# Mutating a nanobody against a HicB-like antitoxin

The target was the HicB-like antitoxin of toxin-antitoxin system domain-containing protein from Chloroflexota, possibly a single domain of it.

Target sequence: MTFSGVRARKAMTDDERERLIQEIVARPYRKVISGDDMEGYLAEAPELPGCVTAGATVDEALEMLRDAMEGWIECALAAGDPIPEPEATCA

Starting nanobody, numbered sequentially along the chain: QVQLQESGGGLVQAGGSLRLSCAVSGITSPPNIMYWYRQAPGKQRELVAIITKDGIAFYADSAKGRFTISRDNTKNTVYLQMDNLKPEDTAVYYCNAFYRKRYYWGQGTQVTVSS

All structures and binding outcomes here were computed rather than measured.

## Isoleucine 33 to methionine, phenylalanine 58 to tyrosine, lysine 101 to serine

These binder mutations decreased predicted affinity, and the model could not place the variant reliably. Originally, Ile33 in CDR1 touched target Thr53, Phe58 in CDR2 lay against target Gly40, Tyr41, Leu42 and Ala54, and Lys101 in CDR3 formed salt bridges with target Asp67 and Glu70. Serine's lack of charge may have contributed.

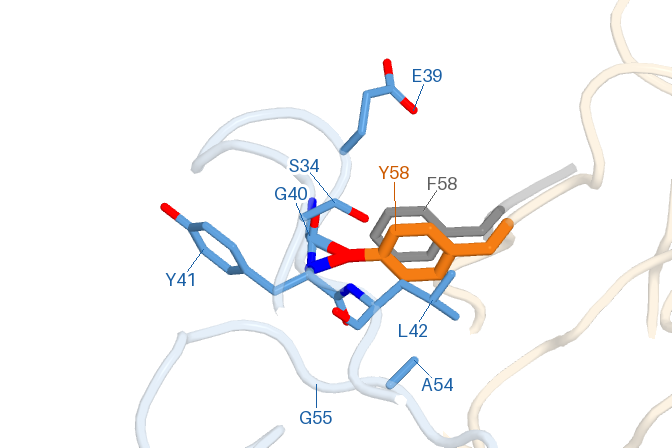
Phenylalanine 58 to tyrosine near target Tyr41, Leu42 and Ala54, with the old side chain gray, the new one orange and target residues blue. In every panel, a dashed line is a polar contact in that particular model; the text counts only contacts that most of the models share.

## Aspartate 54 to glycine, phenylalanine 58 to serine, phenylalanine 98 to glycine

This variant showed poorer predicted binding and an uncertain pose. Glycine removed CDR2's negative charge near target Glu60. Any benefit was probably outweighed by losing two rings, Phe58 and CDR3's Phe98, which had covered target Met64, Asp67 and Ala68.

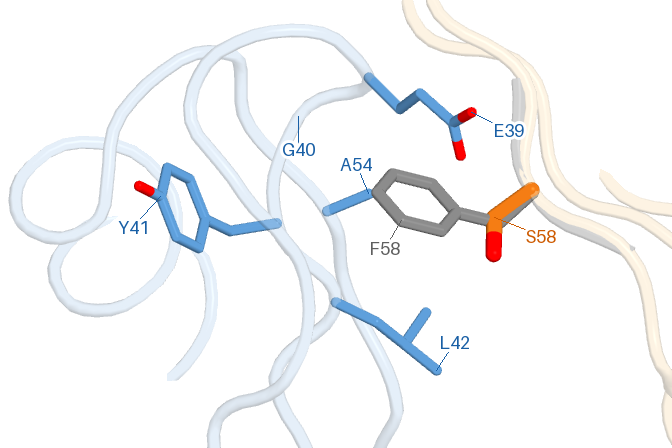
Phenylalanine 58 to serine, overlaid on the earlier pose, near target Tyr41 and Leu42.

## Phenylalanine 58 to tryptophan, phenylalanine 98 to valine, tyrosine 103 to threonine

In a word, the prediction was worse. No dependable pose emerged. Binder Phe98 and Tyr103 had both rested on target Ala68, and their shorter replacements may have left that helix exposed, while tryptophan added bulk at 58.

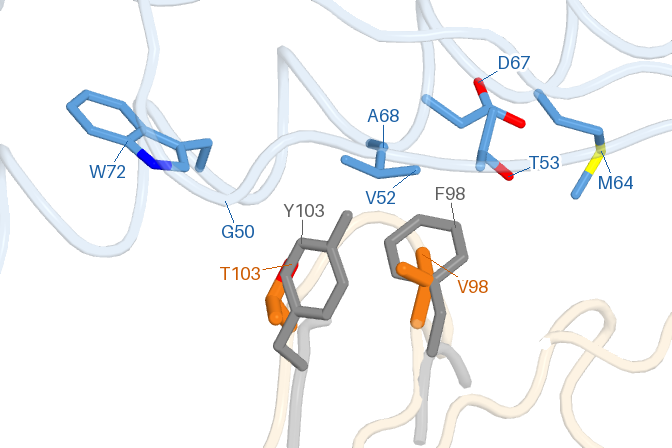
Tyrosine 103 to threonine and phenylalanine 98 to valine near target Met64, Asp67 and Ala68.

## Tyrosine 35 to arginine, isoleucine 56 to valine, phenylalanine 58 to glutamate

These mutations sharply decreased predicted affinity, leaving the placement unresolved. Binder Tyr35 in CDR1 had touched target Val52 and hydrogen-bonded to its backbone, while Ile56 in CDR2 had met target Ala56. Charges at 35 and 58 probably suited those largely nonpolar surfaces badly.

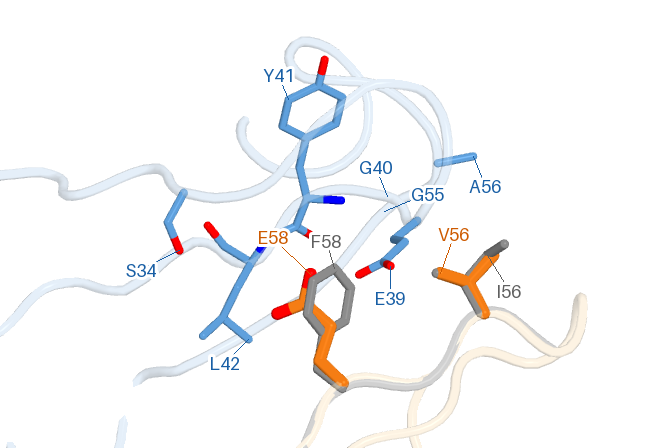
Phenylalanine 58 to glutamate and isoleucine 56 to valine, overlaid on the earlier pose, near target Leu42 and Ala56.

## Isoleucine 33 to serine, isoleucine 56 to lysine, lysine 101 to threonine

The variant showed poorer modelled binding, without a trustworthy pose. Both binder isoleucines became polar, and threonine could not reproduce Lys101's salt bridges. The individual costs could not be separated.

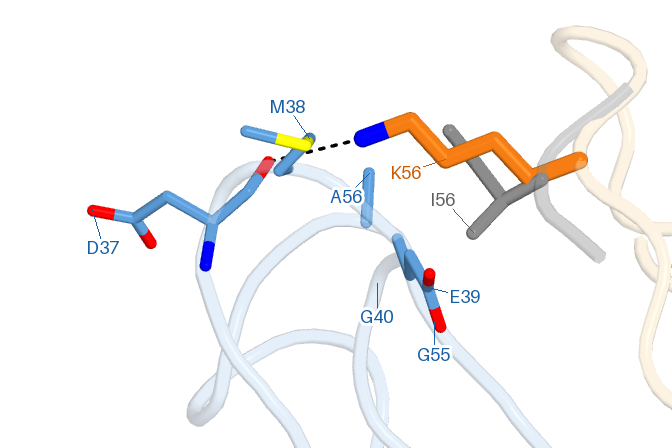
Isoleucine 56 to lysine near target Glu39, Gly40 and Ala56.

## Tyrosine 35 to histidine, arginine 102 to leucine

The computed verdict was worse, and the binder's position was uncertain. Histidine offered less surface for target Val52, and leucine removed the charge that had paired CDR3's Arg102 with target Glu74. Either could have mattered.

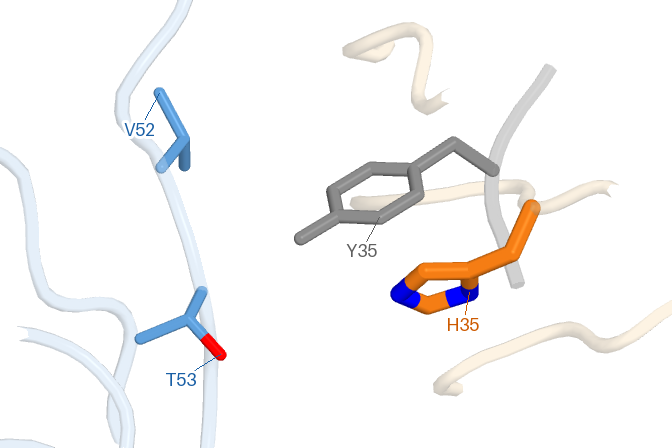
Tyrosine 35 to histidine near target Val52 and Thr53.

## Isoleucine 56 to leucine, tyrosine 103 to phenylalanine

This pair greatly increased predicted affinity and became the running best. Binder Leu56 kept the contact with target Ala56 and also reached Gly55, while Phe103 stayed on target Ala68. Leucine's later branch point may have fitted the surface better, and shedding a hydroxyl may have made the ring easier to bury. Neither mutation was tested alone.

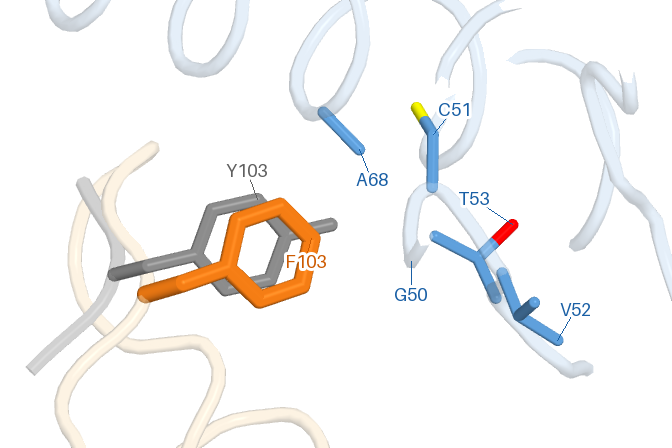
Tyrosine 103 to phenylalanine near target Val52 and Ala68.

## Asparagine 32 to phenylalanine, phenylalanine 58 to glycine

This variant showed much poorer predicted binding than the new running best and could not be placed with confidence. CDR1's Asn32, which had touched target Met64, became bulkier. Glycine erased the ring spanning target Glu39 through Leu42 and Ala54, a likely cost.

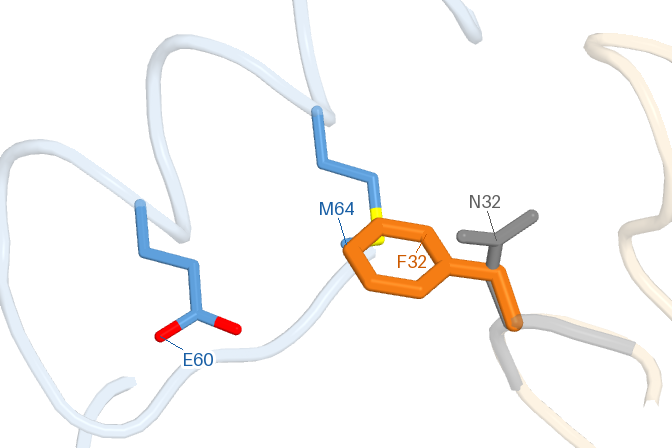
Asparagine 32 to phenylalanine, overlaid on the earlier pose, near target Glu60 and Met64.

## Phenylalanine 98 to leucine, tyrosine 99 to arginine, arginine 100 to asparagine

In a word, the prediction was better, and these CDR3 mutations joined Leu56 and Phe103 in the running best. Binder Leu98 kept target Asp67 and Ala68 but released Met64. Positions 99 and 100 made no lasting contact before or after.

Other contacts shifted. Binder Lys101 lost its salt bridge to target Asp67 but gained packing against Glu70 and a backbone-to-backbone hydrogen bond with Gly71. Binder Arg102 switched its salt bridge from target Glu74 to Glu18, and binder Ile33 left target Thr53. The loop may have settled more favorably, though no single mutation could be credited.

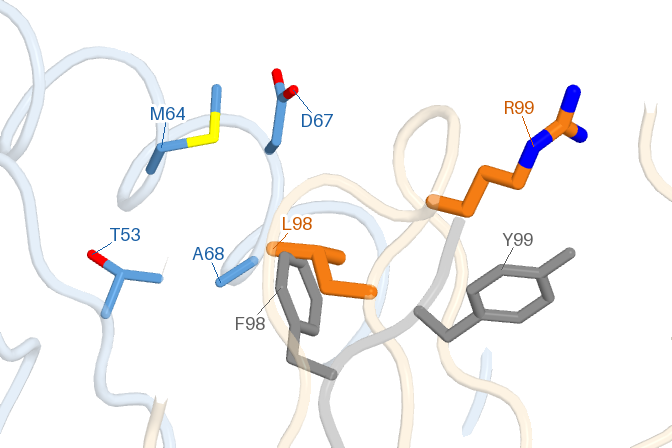
Phenylalanine 98 to leucine and tyrosine 99 to arginine, with target Met64, Asp67 and Ala68.

## Asparagine 32 to methionine, leucine 56 to lysine

These mutations left predicted affinity about the same and were not kept. Binder Met32 added target Glu60 to the Met64 contact. Leu56 had rested on target Gly40 and Gly55, whereas Lys56 lay along Glu39, Gly40 and Ala56 and hydrogen-bonded to Met38's backbone. Binder Tyr35 gained a hydrogen bond to target Thr53 but lost its Val52 packing, and Phe103 left target Trp72. Gains and losses apparently balanced.

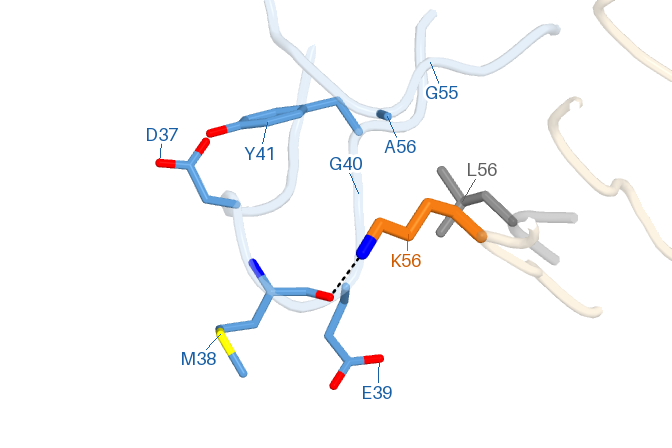
Leucine 56 to lysine near target Met38, Glu39 and Gly40.

## Isoleucine 33 to valine, tyrosine 35 to histidine, phenylalanine 103 to lysine

The variant showed much poorer computed binding. Binder Val33 touched target Met64 as isoleucine had, and His35 kept the hydrogen bond to target Val52 but lost the packing. In the running best, Phe103 met target Ala68, Gly71, Trp72 and Cys75, whereas lysine reached only Gly71. That hydrophobic patch probably favored a ring over a flexible, charged chain.

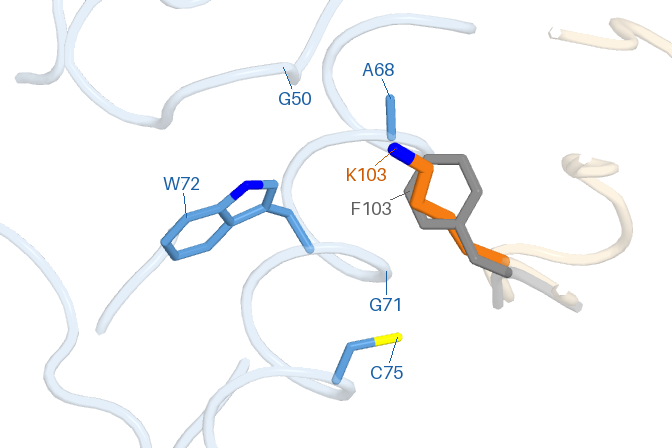
Phenylalanine 103 to lysine near target Ala68, Gly71, Trp72 and Cys75.

## Isoleucine 50 to valine, leucine 98 to phenylalanine, phenylalanine 103 to tyrosine

The prediction, summed up, was far worse. CDR2's Ile50 had only grazed the target, and valine met its Leu42. Binder Phe98 regained target Met64. Tyr103 hydrogen-bonded to target Val52's backbone but left Gly71, Trp72 and Cys75, and binder Lys101 lost its bond to Gly71. Restoring the two original rings may have drawn CDR3 away from that part of the helix, at a cost the new hydrogen bond did not repay.

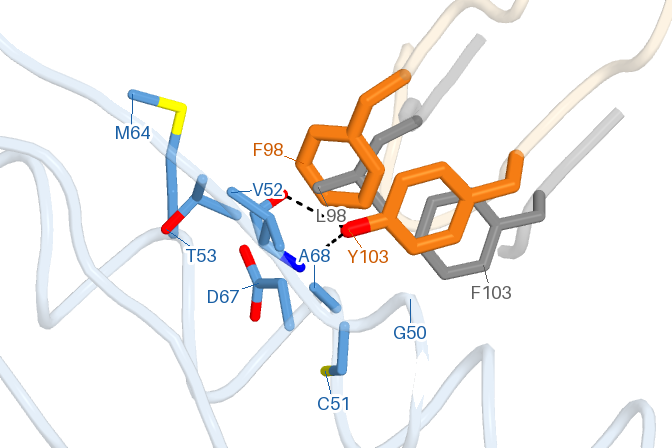
Phenylalanine 103 to tyrosine and leucine 98 to phenylalanine near target Val52, Met64 and Ala68.

## Isoleucine 33 to glutamate, isoleucine 50 to phenylalanine, phenylalanine 58 to leucine

These mutations greatly reduced predicted affinity and gave no reliable pose. Glutamate brought charge to a binder position that had touched nonpolar target Met64. Moving the ring from 58 to 50 may also have disturbed the fit around target Leu42.

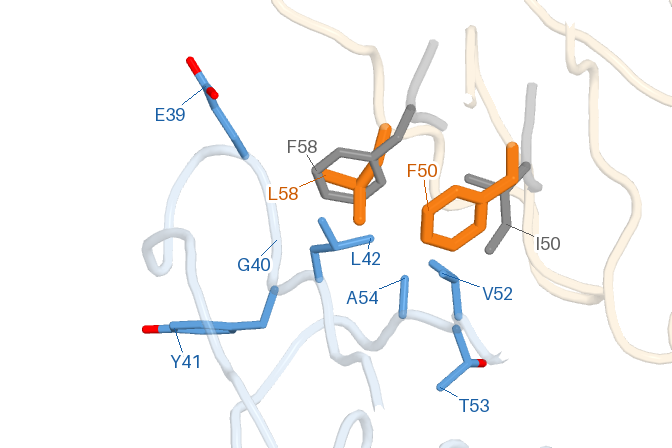
Phenylalanine 58 to leucine and isoleucine 50 to phenylalanine near target Leu42, Val52 and Ala54.

## Tyrosine 35 to tryptophan, lysine 101 to histidine, arginine 102 to asparagine

This variant showed poorer predicted binding. Binder Trp35 kept the hydrogen bond to target Val52 but packed against Ala68 instead. His101 hydrogen-bonded to target Asp67 while losing Glu70 and Gly71, and Asn102 made no persistent contact. Losing the salt bridges to target Glu70 and Glu18 plausibly outweighed the new contacts.

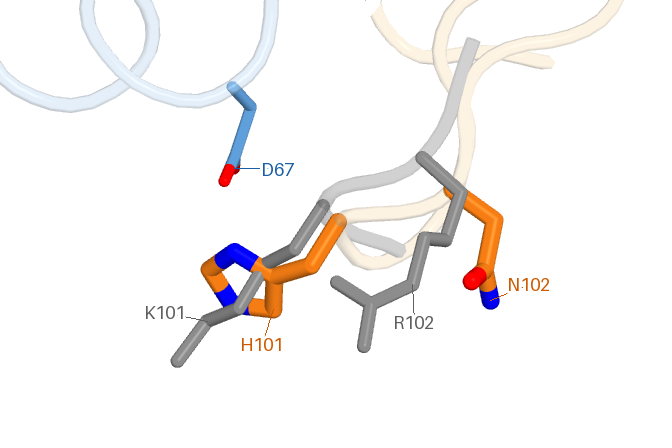
Lysine 101 to histidine and arginine 102 to asparagine, with target Asp67 and the old binder overlaid on the new pose.

## Leucine 56 to lysine, phenylalanine 58 to arginine, leucine 98 to glutamate

The computed verdict was far worse, with the pose left in doubt. Binder Lys56 had been tolerated alongside Met32, so suspicion fell on the other mutations. Arginine replaced the ring against target Leu42, and glutamate risked repelling target Asp67.

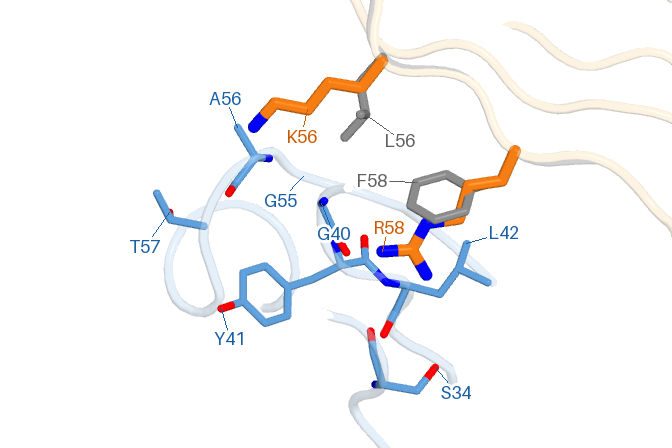
Phenylalanine 58 to arginine and leucine 56 to lysine, overlaid on the earlier pose, near target Gly40, Leu42 and Gly55.

## Isoleucine 50 to valine, phenylalanine 58 to tyrosine, lysine 101 to tyrosine

These mutations markedly lowered predicted affinity, and no convincing pose was found. The binder's changes at 50 and 58 were chemically small, but Tyr101 could not form lysine's salt bridge with target Glu70, one possible cause.

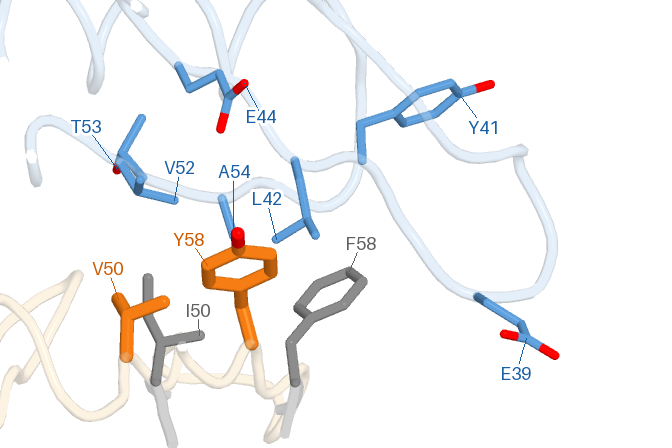
Phenylalanine 58 to tyrosine and isoleucine 50 to valine near target Tyr41, Leu42 and Val52.

## Threonine 52 to isoleucine, leucine 56 to proline, leucine 98 to tyrosine

The variant showed much poorer modelled binding and an unsettled placement. Binder Thr52 had touched target Ala54, and Leu56 had covered Gly40 and Gly55. Proline may have distorted CDR2, while tyrosine may have crowded target Asp67 and Ala68.

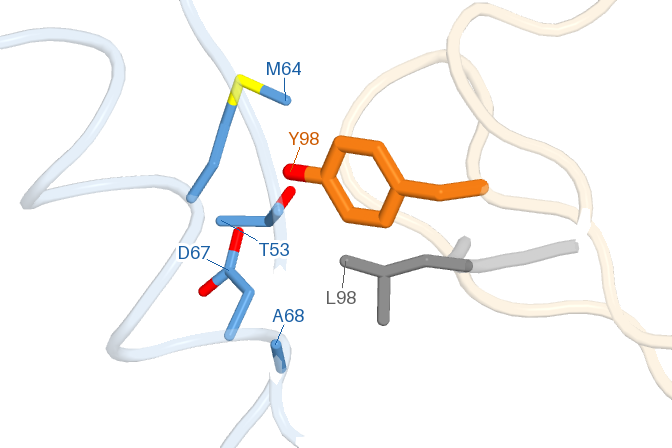
Leucine 98 to tyrosine near target Met64, Asp67 and Ala68.

## Isoleucine 33 to tryptophan, lysine 101 to leucine

In short, the prediction was far worse, and the pose was unreliable. Binder Trp33 may have been too large beside target Met64, and Leu101 offered no charge to target Glu70.

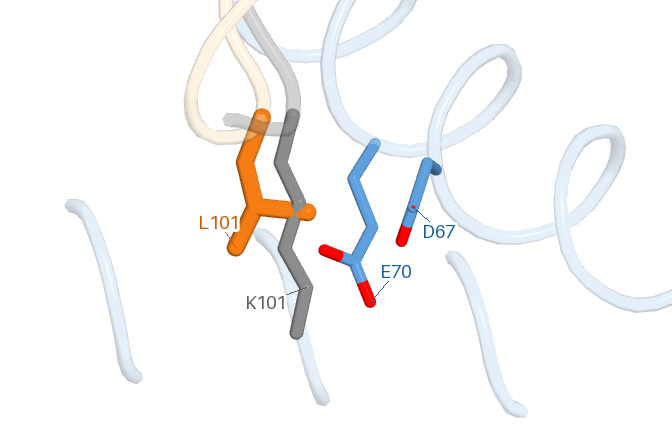
Lysine 101 to leucine near target Asp67 and Glu70.

## Isoleucine 50 to phenylalanine, leucine 56 to arginine, arginine 102 to tyrosine

These mutations greatly decreased predicted affinity. Binder Phe50 pressed against target Leu42, Val52 and Thr53, and Arg56 traded target Gly55 for Ala56. Tyr102 still touched target Glu74 but lost the Glu18 salt bridge. Binder Ile33 also left target Met64, and Phe58 left Gly40, suggesting that the added bulk disturbed neighboring contacts.

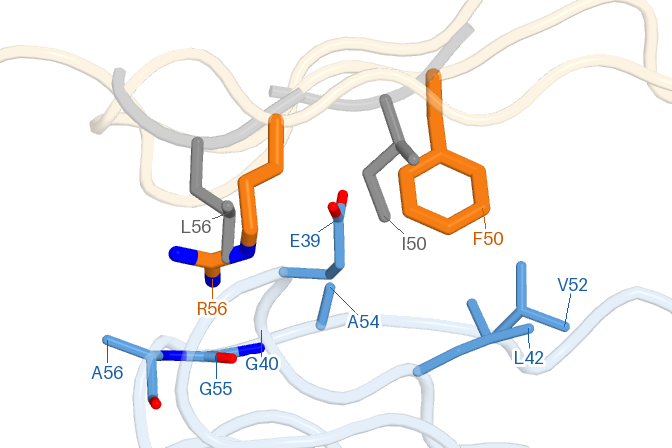
Leucine 56 to arginine and isoleucine 50 to phenylalanine near target Gly40, Leu42 and Val52.

## The final design and the target's preferences

The best design carried isoleucine 56 to leucine, phenylalanine 98 to leucine, tyrosine 99 to arginine, arginine 100 to asparagine and tyrosine 103 to phenylalanine. Its predicted binding was far better than the starting nanobody's, and its interface was modelled with confidence.

Final sequence: QVQLQESGGGLVQAGGSLRLSCAVSGITSPPNIMYWYRQAPGKQRELVAIITKDGLAFYADSAKGRFTISRDNTKNTVYLQMDNLKPEDTAVYYCNALRNKRFYWGQGTQVTVSS

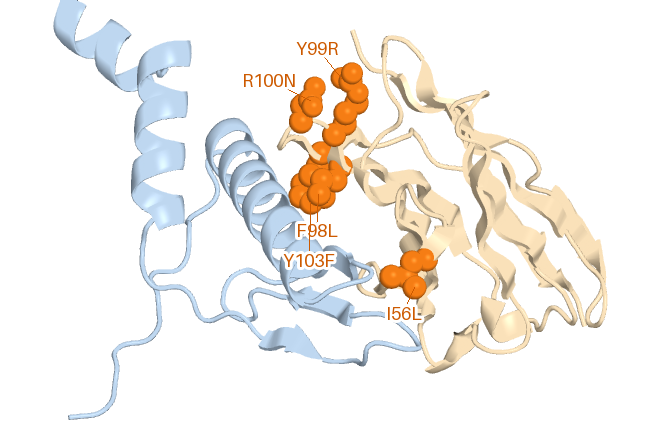
The final complex, with the target pale blue, the binder pale orange and side chains differing from the start as orange spheres.

Because mutations always came in groups, preferences at single positions remained inferences. Along the target's strands and adjoining loop, the predictions favored binder Tyr35 for both packing and hydrogen bonding at Val52, Phe58 across Gly40, Tyr41, Leu42 and Ala54, and Leu56 over Gly40 and Gly55, although lysine was tolerated at 56 in one combination.

On the target's helices, they favored a medium hydrophobic side chain at binder position 33 against Met64, leucine at 98 against Asp67 and Ala68, and phenylalanine at 103 against Ala68, Gly71, Trp72 and Cys75. Positively charged Lys101 and Arg102 suited target Glu70 and Glu18.

The predictions argued against replacing Tyr35 or Phe58, neutralizing 101 or 102, enlarging 50, or putting charged or hydroxyl-bearing side chains at 103.